Mutating a nanobody against a bacterial DUF1330 domain-containing protein

Target, a DUF1330 domain-containing protein: MLLGCLTSIFEVIHISIKTEKNLEETKKVPKGYWINHVEEIIDQEAFNRYVTKVNALIERGEFKMIAIGPVAKTQIGAKDMQFAAVAEFETFEKAMSFKSHPDYIDALNELGADEIMSVKRTSCVVSG

Starting nanobody, numbered sequentially along the chain: EVQLVESGGGLVQAGGSLRLSCVASGITSGLFFMAWYRQPPGNERDWVATIAFTLPTYADSVKGRFTVSRDNAKNTLYLQMNSLEPEDTATYYCWDLLRNIWGQGTLVTVSS

Structure prediction before any mutation:
Amino acid sequence: MLLGCLTSIFEVIHISIKTEKNLEETKKVPKGYWINHVEEIIDQEAFNRYVTKVNALIERGEFKMIAIGPVAKTQIGAKDMQFAAVAEFETFEKAMSFKSHPDYIDALNELGADEIMSVKRTSCVVSG
Amino acid sequence: EVQLVESGGGLVQAGGSLRLSCVASGITSGLFFMAWYRQPPGNERDWVATIAFTLPTYADSVKGRFTVSRDNAKNTLYLQMNSLEPEDTATYYCWDLLRNIWGQGTLVTVSS
């Protein structure tokens, strides 16, 4: 009788401690974000090929879109943008390095040696 | 030439369901930036839903009732409409945002 009660108390305390520790460990690494604005698509077919390859990267989980679509309203700024997107990477380190990833470079090659001939856009990286 | 053709509209009672399809022809790449709009009788077109890559977004009036999806192998965009209400009565259009091409529309009538 006494042993069963002590065992149960120890199990509850142990589970609580383990759960709290796991929560703290899961908060160690900040996410990363690409913030993109497309001003103009100049070569529609090149951009479509680029988008096809980017879609494959999203589907296999390299990053995910958390906001994307046509710009509903330009609140402040000198230029009207057509589209905007926020991509989320599991880590800030991955967001900082992904432009050099071979499969992303393969997608970029669809836009040509000078991307501005195919699309006018801006892109920056921020930490979560 | 790229063309979009909607289908699946019709008459349905309130509370019912319909699935709309939008089939693209003359396209060699996928349908990655697509939207559904609707035009109620005597009104302007209203945004319903967008799917961009794998991310769907919805107008507040249809959240939880409508689901947009895409099958790129069939070059088809879908709109699953559940818990339909009389205010959902409209002509529904698909739009390819990148190519700026609209379909001809399919009429949905929801009766009380």
């Amino acid at each position: 009788m006494l042993l069963g009660c002590l065992t149960s108390i120890f199990e509850v305390i142990h589970i609580s401690i383990k759960t709290e520790k796991n929560l703290e460990e899961t908060k160690k690494v900040p996410k990363g974000y690409w913030i993109n604005h497309v001003e103009e698509i100049i070569d529609q077919e090149a951009f479509n090929r680029y988008v096809t390859k980017v879609n494959a990267l999203i589907e296999r989980g390299e990053f995910k879109m958390i906001a994307i679509g046509p710009v509903a309203k330009t609140q402040i700024g000198a230029k009207d943008m057509q589209f905007a997107a926020v991509a989320e990477f599991e880590t800030f380190e991955k967001a900082m390095s992904f432009k050099s990833h071979p499969d992303y470079i393969d997608a970029l090659n669809e836009l040509g040696a000078d991307e501005i001939m195919s699309v006018k856009r801006t892109s920056c990286v921020v930490s979560g | 030439e790229v063309q979009l053709v909607e289908s699946g509209g019709g008459l349905v009672q309130a509370g019912g369901s319909l699935r709309l399809s939008c089939v693209a022809s003359g396209i060699t790449s996928g349908l990655f930036f697509m939207a559904w709009y609707r035009q109620p009788p005597g009104n302007e077109r209203d945004w319903v839903a967008t799917i961009a890559f794998t991310l769907p977004t919805y107008a507040d009036s249809v959240k939880g009732r409508f689901t947009v999806s895409r099958d790129n192998a069939k070059n088809t965009l879908y709109l699953q409409m559940n818990s339909l209400e009389p205010e959902d009565t409209a002509t529904y259009y698909c739009w390819d945002l990148l190519r700026n091409i609209w379909g001809q529309g399919t009429l949905v009538t929801v009766s009380s």

Every structure and binding outcome here comes from computation rather than experiment.

Design 1. Q: Are the binder mutations p.Gly30Glu and p.Phe32Thr bad news for predicted binding? A: Yes, it suffers badly, and the starting design stays. In CDR1, Gly30 grazes target Thr52, while Phe32 lies against Val51, Thr52 and Asn55 on a target helix. The variant cannot be placed reliably. Threonine may be too small to cover that patch, or glutamate may strain the loop where glycine allows flexibility.

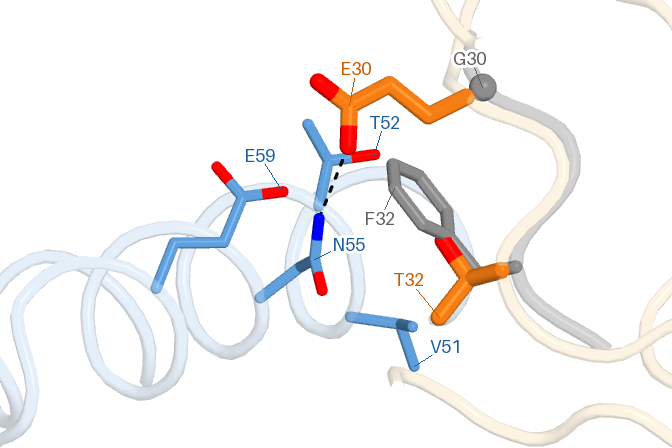
Mutations p.Gly30Glu and p.Phe32Thr, with old side chains gray, new ones orange, and target Val51, Thr52, Asn55 and Glu59 blue. In every panel, a dashed line is a polar contact in that particular model; some don't hold up in repeat predictions, and the text doesn't count them.

Design 2. Q: Are p.Thr57Phe and p.Asn100Asp expected to improve, impair or maintain binding? A: They likely impair it greatly and are dropped. Neither Thr57 in CDR2 nor Asn100 in CDR3 touches the target consistently, and the variant has no dependable pose, so contacts do not explain the loss.

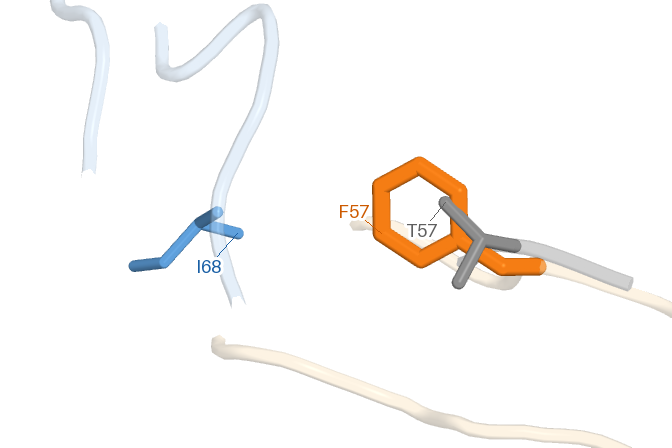
Mutation p.Thr57Phe, shown with target Ile68.

Design 3. Q: By the best estimate, do p.Phe53Leu and p.Leu55Val strengthen, weaken or preserve binding? A: They weaken it, by this estimate, and are not kept. In CDR2, Phe53 spans target Val51, Val54, Asn55, Ile58, Met65 and Ile68, whereas leucine reaches only Asn55, Met65 and Ile68. Binder Leu55 follows the target strand from Met65 to Ile68, but valine misses Ile66 and Ala67. The smaller side chains seem to underfill this hydrophobic surface, despite new contacts elsewhere.

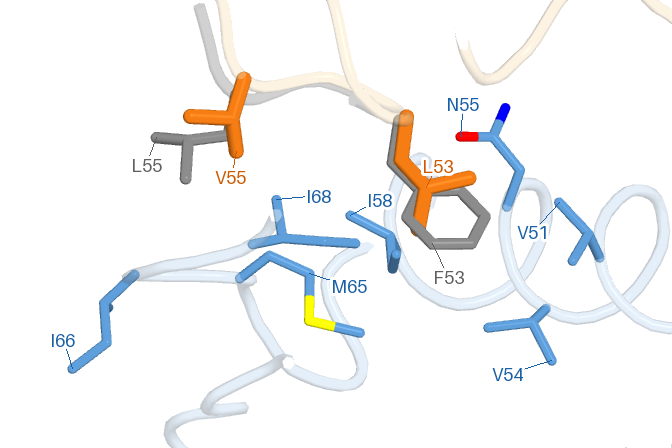
Mutations p.Phe53Leu and p.Leu55Val, with target Val51, Val54, Ile58, Met65 and Ile68.

Design 4. Q: How does a variant with p.Leu98Phe and p.Arg99His compare with the best design so far? A: It is predicted to bind about as well, and the starting design stays. In CDR3, Phe98 keeps leucine's contacts with target Phe47 and Phe83, adding Val51 and a backbone hydrogen bond to Gln44. His99 hydrogen-bonds to target Asn48, which arginine only brushes. Extra contacts need not bring a net gain.

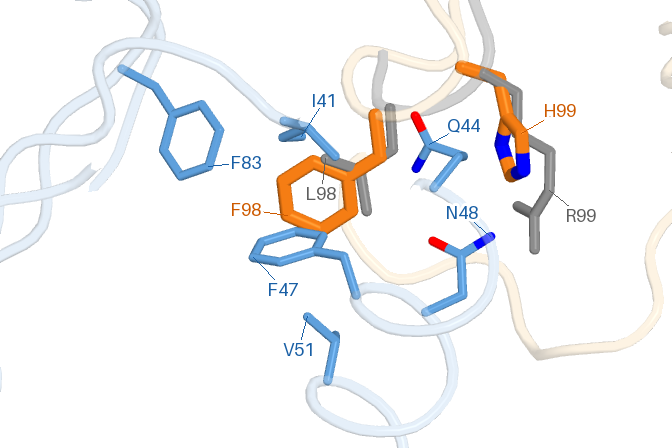
Mutations p.Leu98Phe and p.Arg99His, with target Gln44, Phe47, Asn48, Val51 and Phe83.

Design 5. Q: Are p.Ser29Asp and p.Leu97Ile bad news for predicted binding? A: No, good news: it rises, and this becomes the best design so far. Binder Ser29 only skims target Asn48 and Thr52, whereas Asp29 rests against Asn48 and makes a backbone hydrogen bond to Thr52. Ile97 meets target Pro70 and Phe83 just as leucine does. A better-seated CDR1 is a plausible reason, though neither mutation is tested alone.

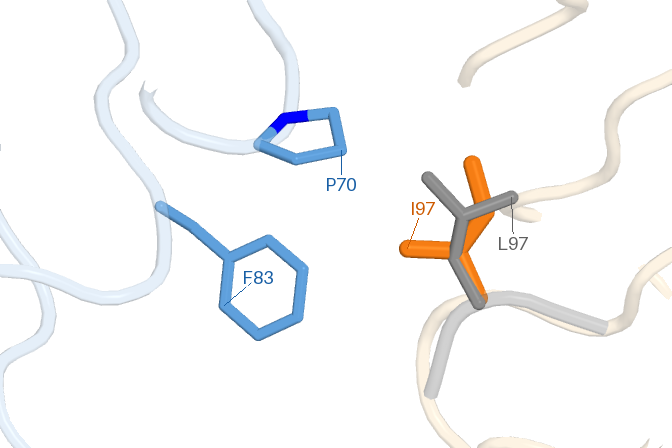
Mutation p.Leu97Ile, with target Pro70 and Phe83.

Design 6. Q: Are p.Phe33Ile and p.Leu98Phe expected to improve, impair or maintain binding? A: They likely impair it, so design 5 stays. Binder Phe33 leans on target Ile68, which isoleucine hardly reaches. In design 5, Leu98 already contacts target Gln44, Phe47, Val51 and Phe83, and phenylalanine trades Val51 for Ile41. Since Phe98 appears in the neutral design 4, losing the ring at position 33 may be the larger cost.

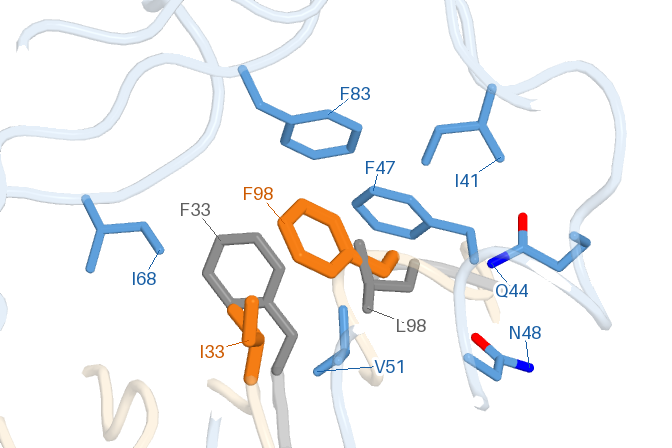
Mutations p.Phe33Ile and p.Leu98Phe, with target Ile41, Phe47, Val51, Ile68 and Phe83.

Design 7. Q: By the best estimate, do p.Ala52Leu and p.Ile97Phe strengthen, weaken or preserve binding? A: They weaken predicted binding sharply and are dropped. Binder Ala52 sits against target Ile68, and Ile97 against target Pro70 and Phe83. With both enlarged, no reliable pose emerges. Crowding at either position could be responsible.

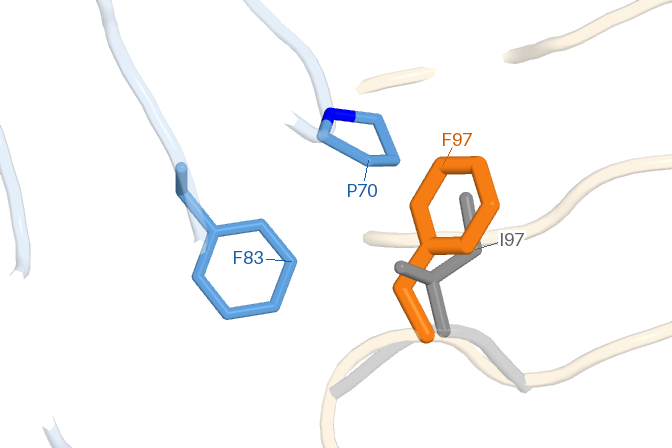
Mutation p.Ile97Phe, overlaid on the earlier design's pose, with target Pro70 and Phe83.

Design 8. Q: How does a variant with p.Ala52Ser and p.Leu98Phe compare with the best design so far? A: It is predicted to bind more weakly, so design 5 stays. Ser52 still touches target Ile68, and Phe98 keeps leucine's contacts with target Gln44, Phe47, Val51 and Phe83. The contacts leave the loss unexplained, although a hydroxyl may be poorly suited to a spot beside hydrophobic Ile68.

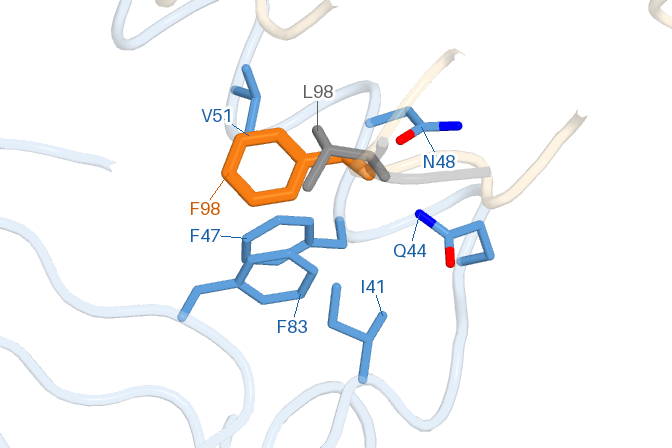
Mutation p.Leu98Phe, with target Gln44, Phe47, Val51 and Phe83.

Design 9. Q: Are p.Phe33Asn and p.Arg99Pro bad news for predicted binding? A: Yes, it falls steeply, and neither is kept. Beforehand, Phe33 covers target Ile68, and Arg99 lightly touches target Gln44 and Asn48. The variant's placement is uncertain. Polar asparagine may forfeit hydrophobic contact, and proline may distort CDR3 next to binder Leu98.

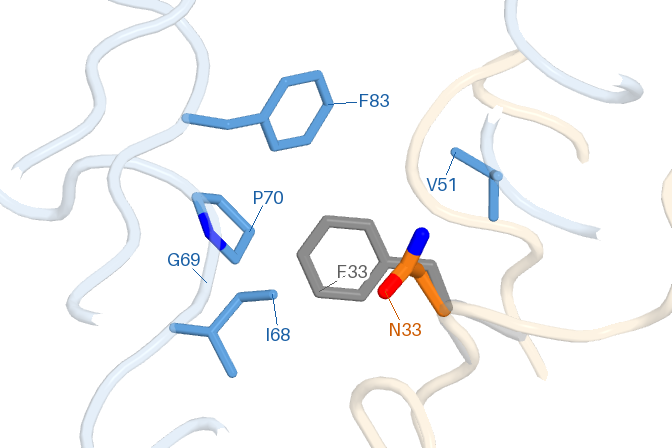
Mutation p.Phe33Asn, overlaid on the earlier design's pose, with target Val51, Ile68, Pro70 and Phe83.

Design 10. Q: Are p.Phe33Glu and p.Thr54Leu expected to improve, impair or maintain binding? A: They likely impair it severely and are dropped. Binder residue 33 gives up target Ile68 for a hydrogen bond to Asn55, while Leu54 settles against target Ile58 and Glu59, which threonine only grazes. The binder shifts: Asp29 loses its bond to target Thr52, and Phe32 leaves target Val51 and Thr52. A charge probably fits poorly on the nonpolar patch, and the new contacts do not compensate.

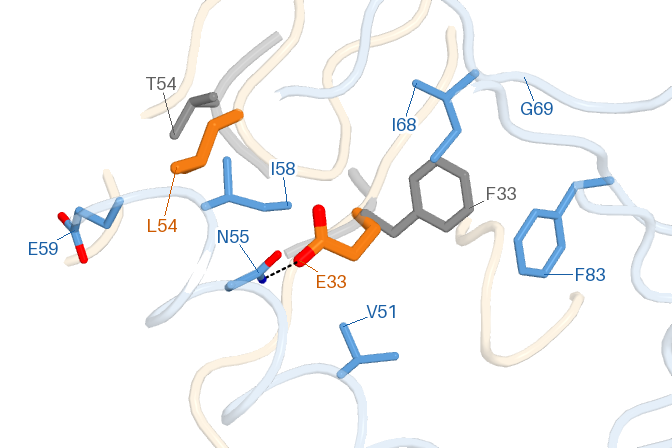
Mutations p.Phe33Glu and p.Thr54Leu, with target Asn55, Ile58, Glu59 and Ile68.

Design 11. Q: By the best estimate, do p.Ala52Met and p.Phe53Ile strengthen, weaken or preserve binding? A: They weaken it greatly, by this estimate, so design 5 stays. Binder Ala52 and Phe53 both meet target Ile68, with the ring also reaching the helix. The variant finds no convincing pose. Methionine may overfill alanine's space, while branched isoleucine may lack the ring's reach.

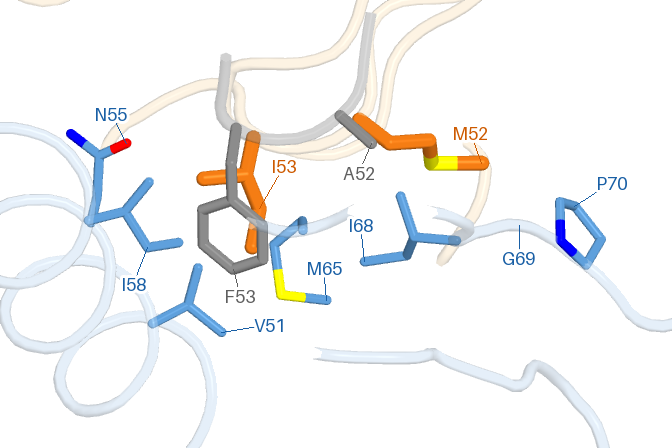
Mutations p.Ala52Met and p.Phe53Ile, with target Val51, Ile58, Met65 and Ile68.

Design 12. Q: How does a variant with p.Phe53Ser and p.Leu55Tyr compare with the best design so far? A: It is predicted to bind more weakly and is set aside. Ser53 hydrogen-bonds to target Asn55 and touches Ile58, losing the ring's other contacts. Binder residue 55 moves from target Ile66 and Ile68 to Ile58 and Lys64. As the pose shifts, binder Phe33 picks up target Val51, Ile58 and Met65, perhaps partly replacing the missing ring.

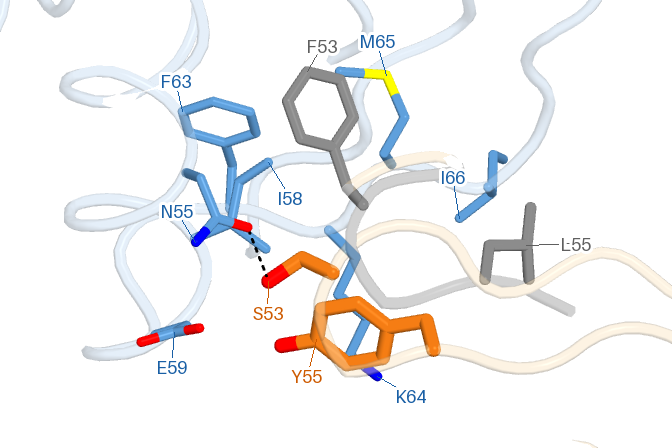
Mutations p.Phe53Ser and p.Leu55Tyr, with target Asn55, Ile58, Lys64, Met65 and Ile66.

Design 13. Q: Are p.Phe53Leu and p.Leu98Glu bad news for predicted binding? A: Yes, it suffers heavily, and both are dropped. Leu53 loses target Val54, Asn55 and Met65, and Asp29 loses its bond to target Thr52. Glu98 hydrogen-bonds with target Gln44 and Gln82, but gives up Val51 and lies against Ile41, Phe47 and Phe83. Placing a charge among these hydrophobic residues probably costs more than the bonds return.

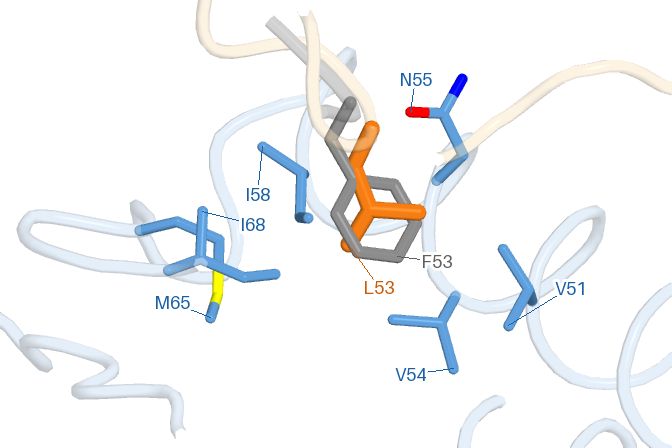
Mutation p.Phe53Leu, with target Val51, Val54, Asn55, Ile58, Met65 and Ile68.

Design 14. Q: Are p.Phe53Leu and p.Arg99Leu expected to improve, impair or maintain binding? A: They likely impair it, so design 5 stays. Leu99 meets target Gln44 more fully than arginine does, but Leu53 misses target Val51 and Val54, and Asp29 again loses its bond to target Thr52. Leu53 accompanies losses in designs 3 and 13 too, suggesting that the ring matters and that Glu98 deepens the loss in design 13.

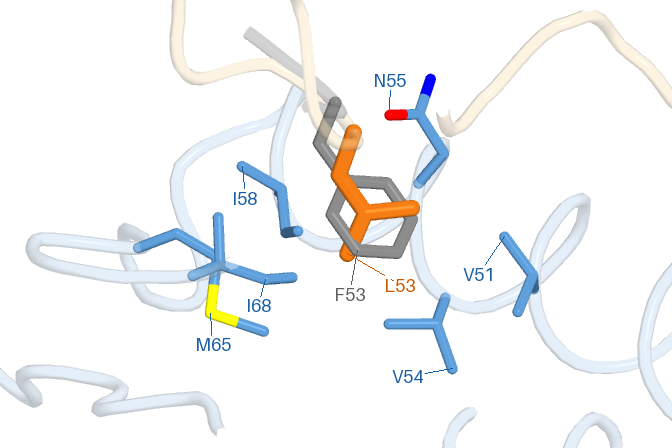
Mutation p.Phe53Leu, with target Val51, Val54, Asn55, Ile58, Met65 and Ile68.

Design 15. Q: By the best estimate, do p.Leu55Thr and p.Leu98Ser strengthen, weaken or preserve binding? A: They weaken predicted binding and are not kept. Thr55 exchanges contact with target Ile66 and Ile68 for a hydrogen bond to the Met65 backbone. Ser98 only skims the patch around target Phe47 and Phe83 that leucine covers. Small polar side chains seem poor substitutes on these oily surfaces.

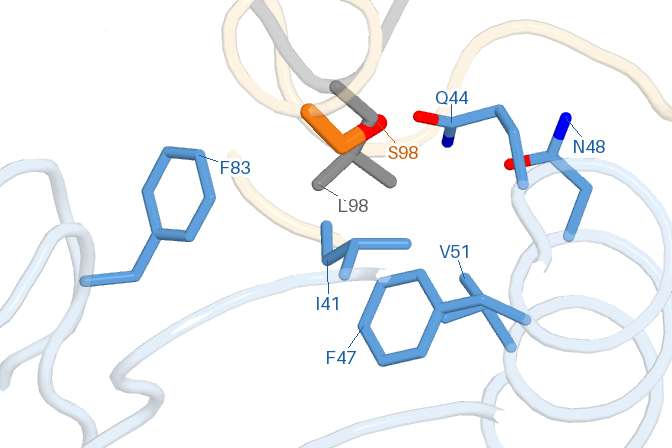
Mutation p.Leu98Ser, with target Gln44, Phe47, Val51 and Phe83.

Design 16. Q: How does a variant with p.Phe32Leu and p.Ile97Phe compare with the best design so far? A: It is predicted to bind far more tightly, and both mutations are carried forward. Leu32 keeps target Val51, Thr52 and Asn55. Phe97 keeps target Pro70 and trades Phe83 for Gly69, while binder Phe33 gains target Val51 and binder Trp95 gains target Pro70. A flat ring may suit the glycine and proline surface, though either mutation could drive the gain. It comes despite Asp29 nearing the like-charged target Glu45 and Leu98 leaving target Phe83. In hindsight, Leu52 is the likelier problem in design 7.

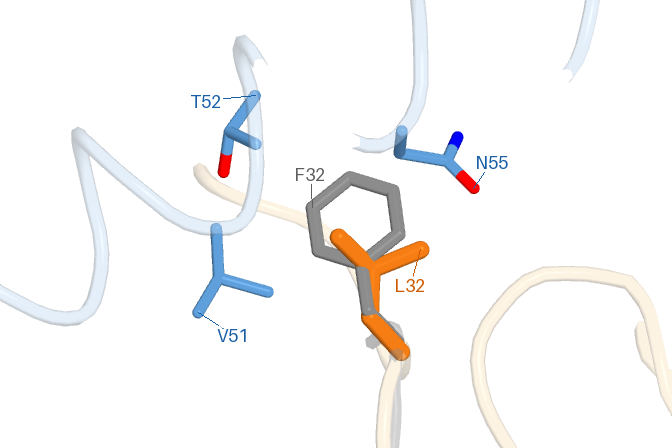
Mutation p.Phe32Leu, with target Val51, Thr52 and Asn55.

Design 17. Q: Are p.Leu32Gln and p.Phe53Asn bad news for predicted binding? A: Yes, it drops far below that of design 16, and neither is kept. The binder shifts, and residue 32 leaves target Val51, Thr52 and Asn55 for a faint touch on Glu59. Asn53 replaces the ring's broad contact with a hydrogen bond to the target Met65 backbone. Polar amides apparently cannot anchor these loops as hydrophobic side chains do.

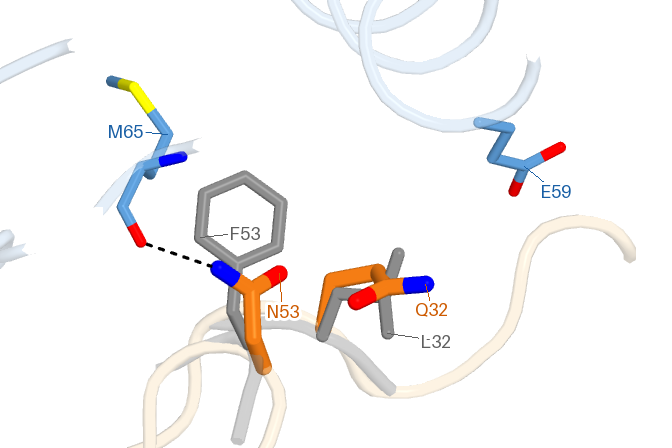
Mutations p.Leu32Gln and p.Phe53Asn, with the old binder overlaid on the new pose beside target Glu59 and Met65.

The overall best is design 16, which carries p.Ser29Asp, p.Phe32Leu and p.Leu97Phe relative to the start. It has a confidently modelled interface and is predicted to bind far better than the starting nanobody.

Final sequence: EVQLVESGGGLVQAGGSLRLSCVASGITDGLLFMAWYRQPPGNERDWVATIAFTLPTYADSVKGRFTVSRDNAKNTLYLQMNSLEPEDTATYYCWDFLRNIWGQGTLVTVSS

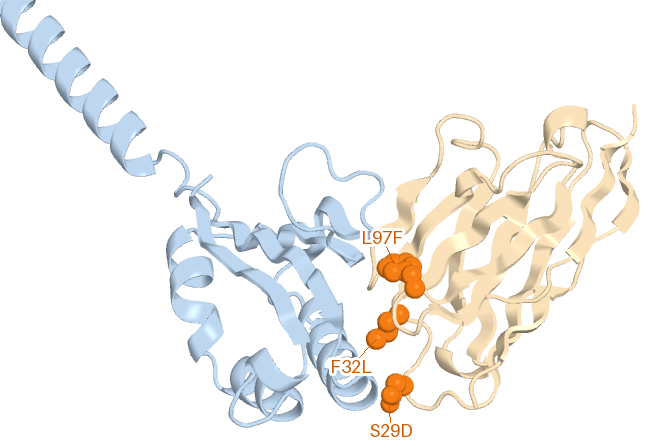
The final complex, with the target pale blue, the binder pale orange and side chains that differ from the start as orange spheres.

For this target, the predictions favor hydrophobic coverage by all three binder loops. In CDR2, they favor Phe53 bridging the target helix and strand, a small Ala52 against target Ile68, and Leu55 along target Met65 to Ile68. In CDR1, they favor aromatic Phe33 over target Ile68, Leu32 on the helix, and Asp29 with its backbone hydrogen bond to target Thr52. In CDR3, they favor Phe97 and Trp95 at target Pro70, and Leu98 by target Phe47 and Val51, where phenylalanine shows no advantage.

Because the mutations come in pairs, each of these preferences is an inference. The predictions argue against bulk at binder position 52, removing the rings at 33 or 53, and polar or charged side chains at 32, 33, 53, 55 or 98, even when they offer a new hydrogen bond.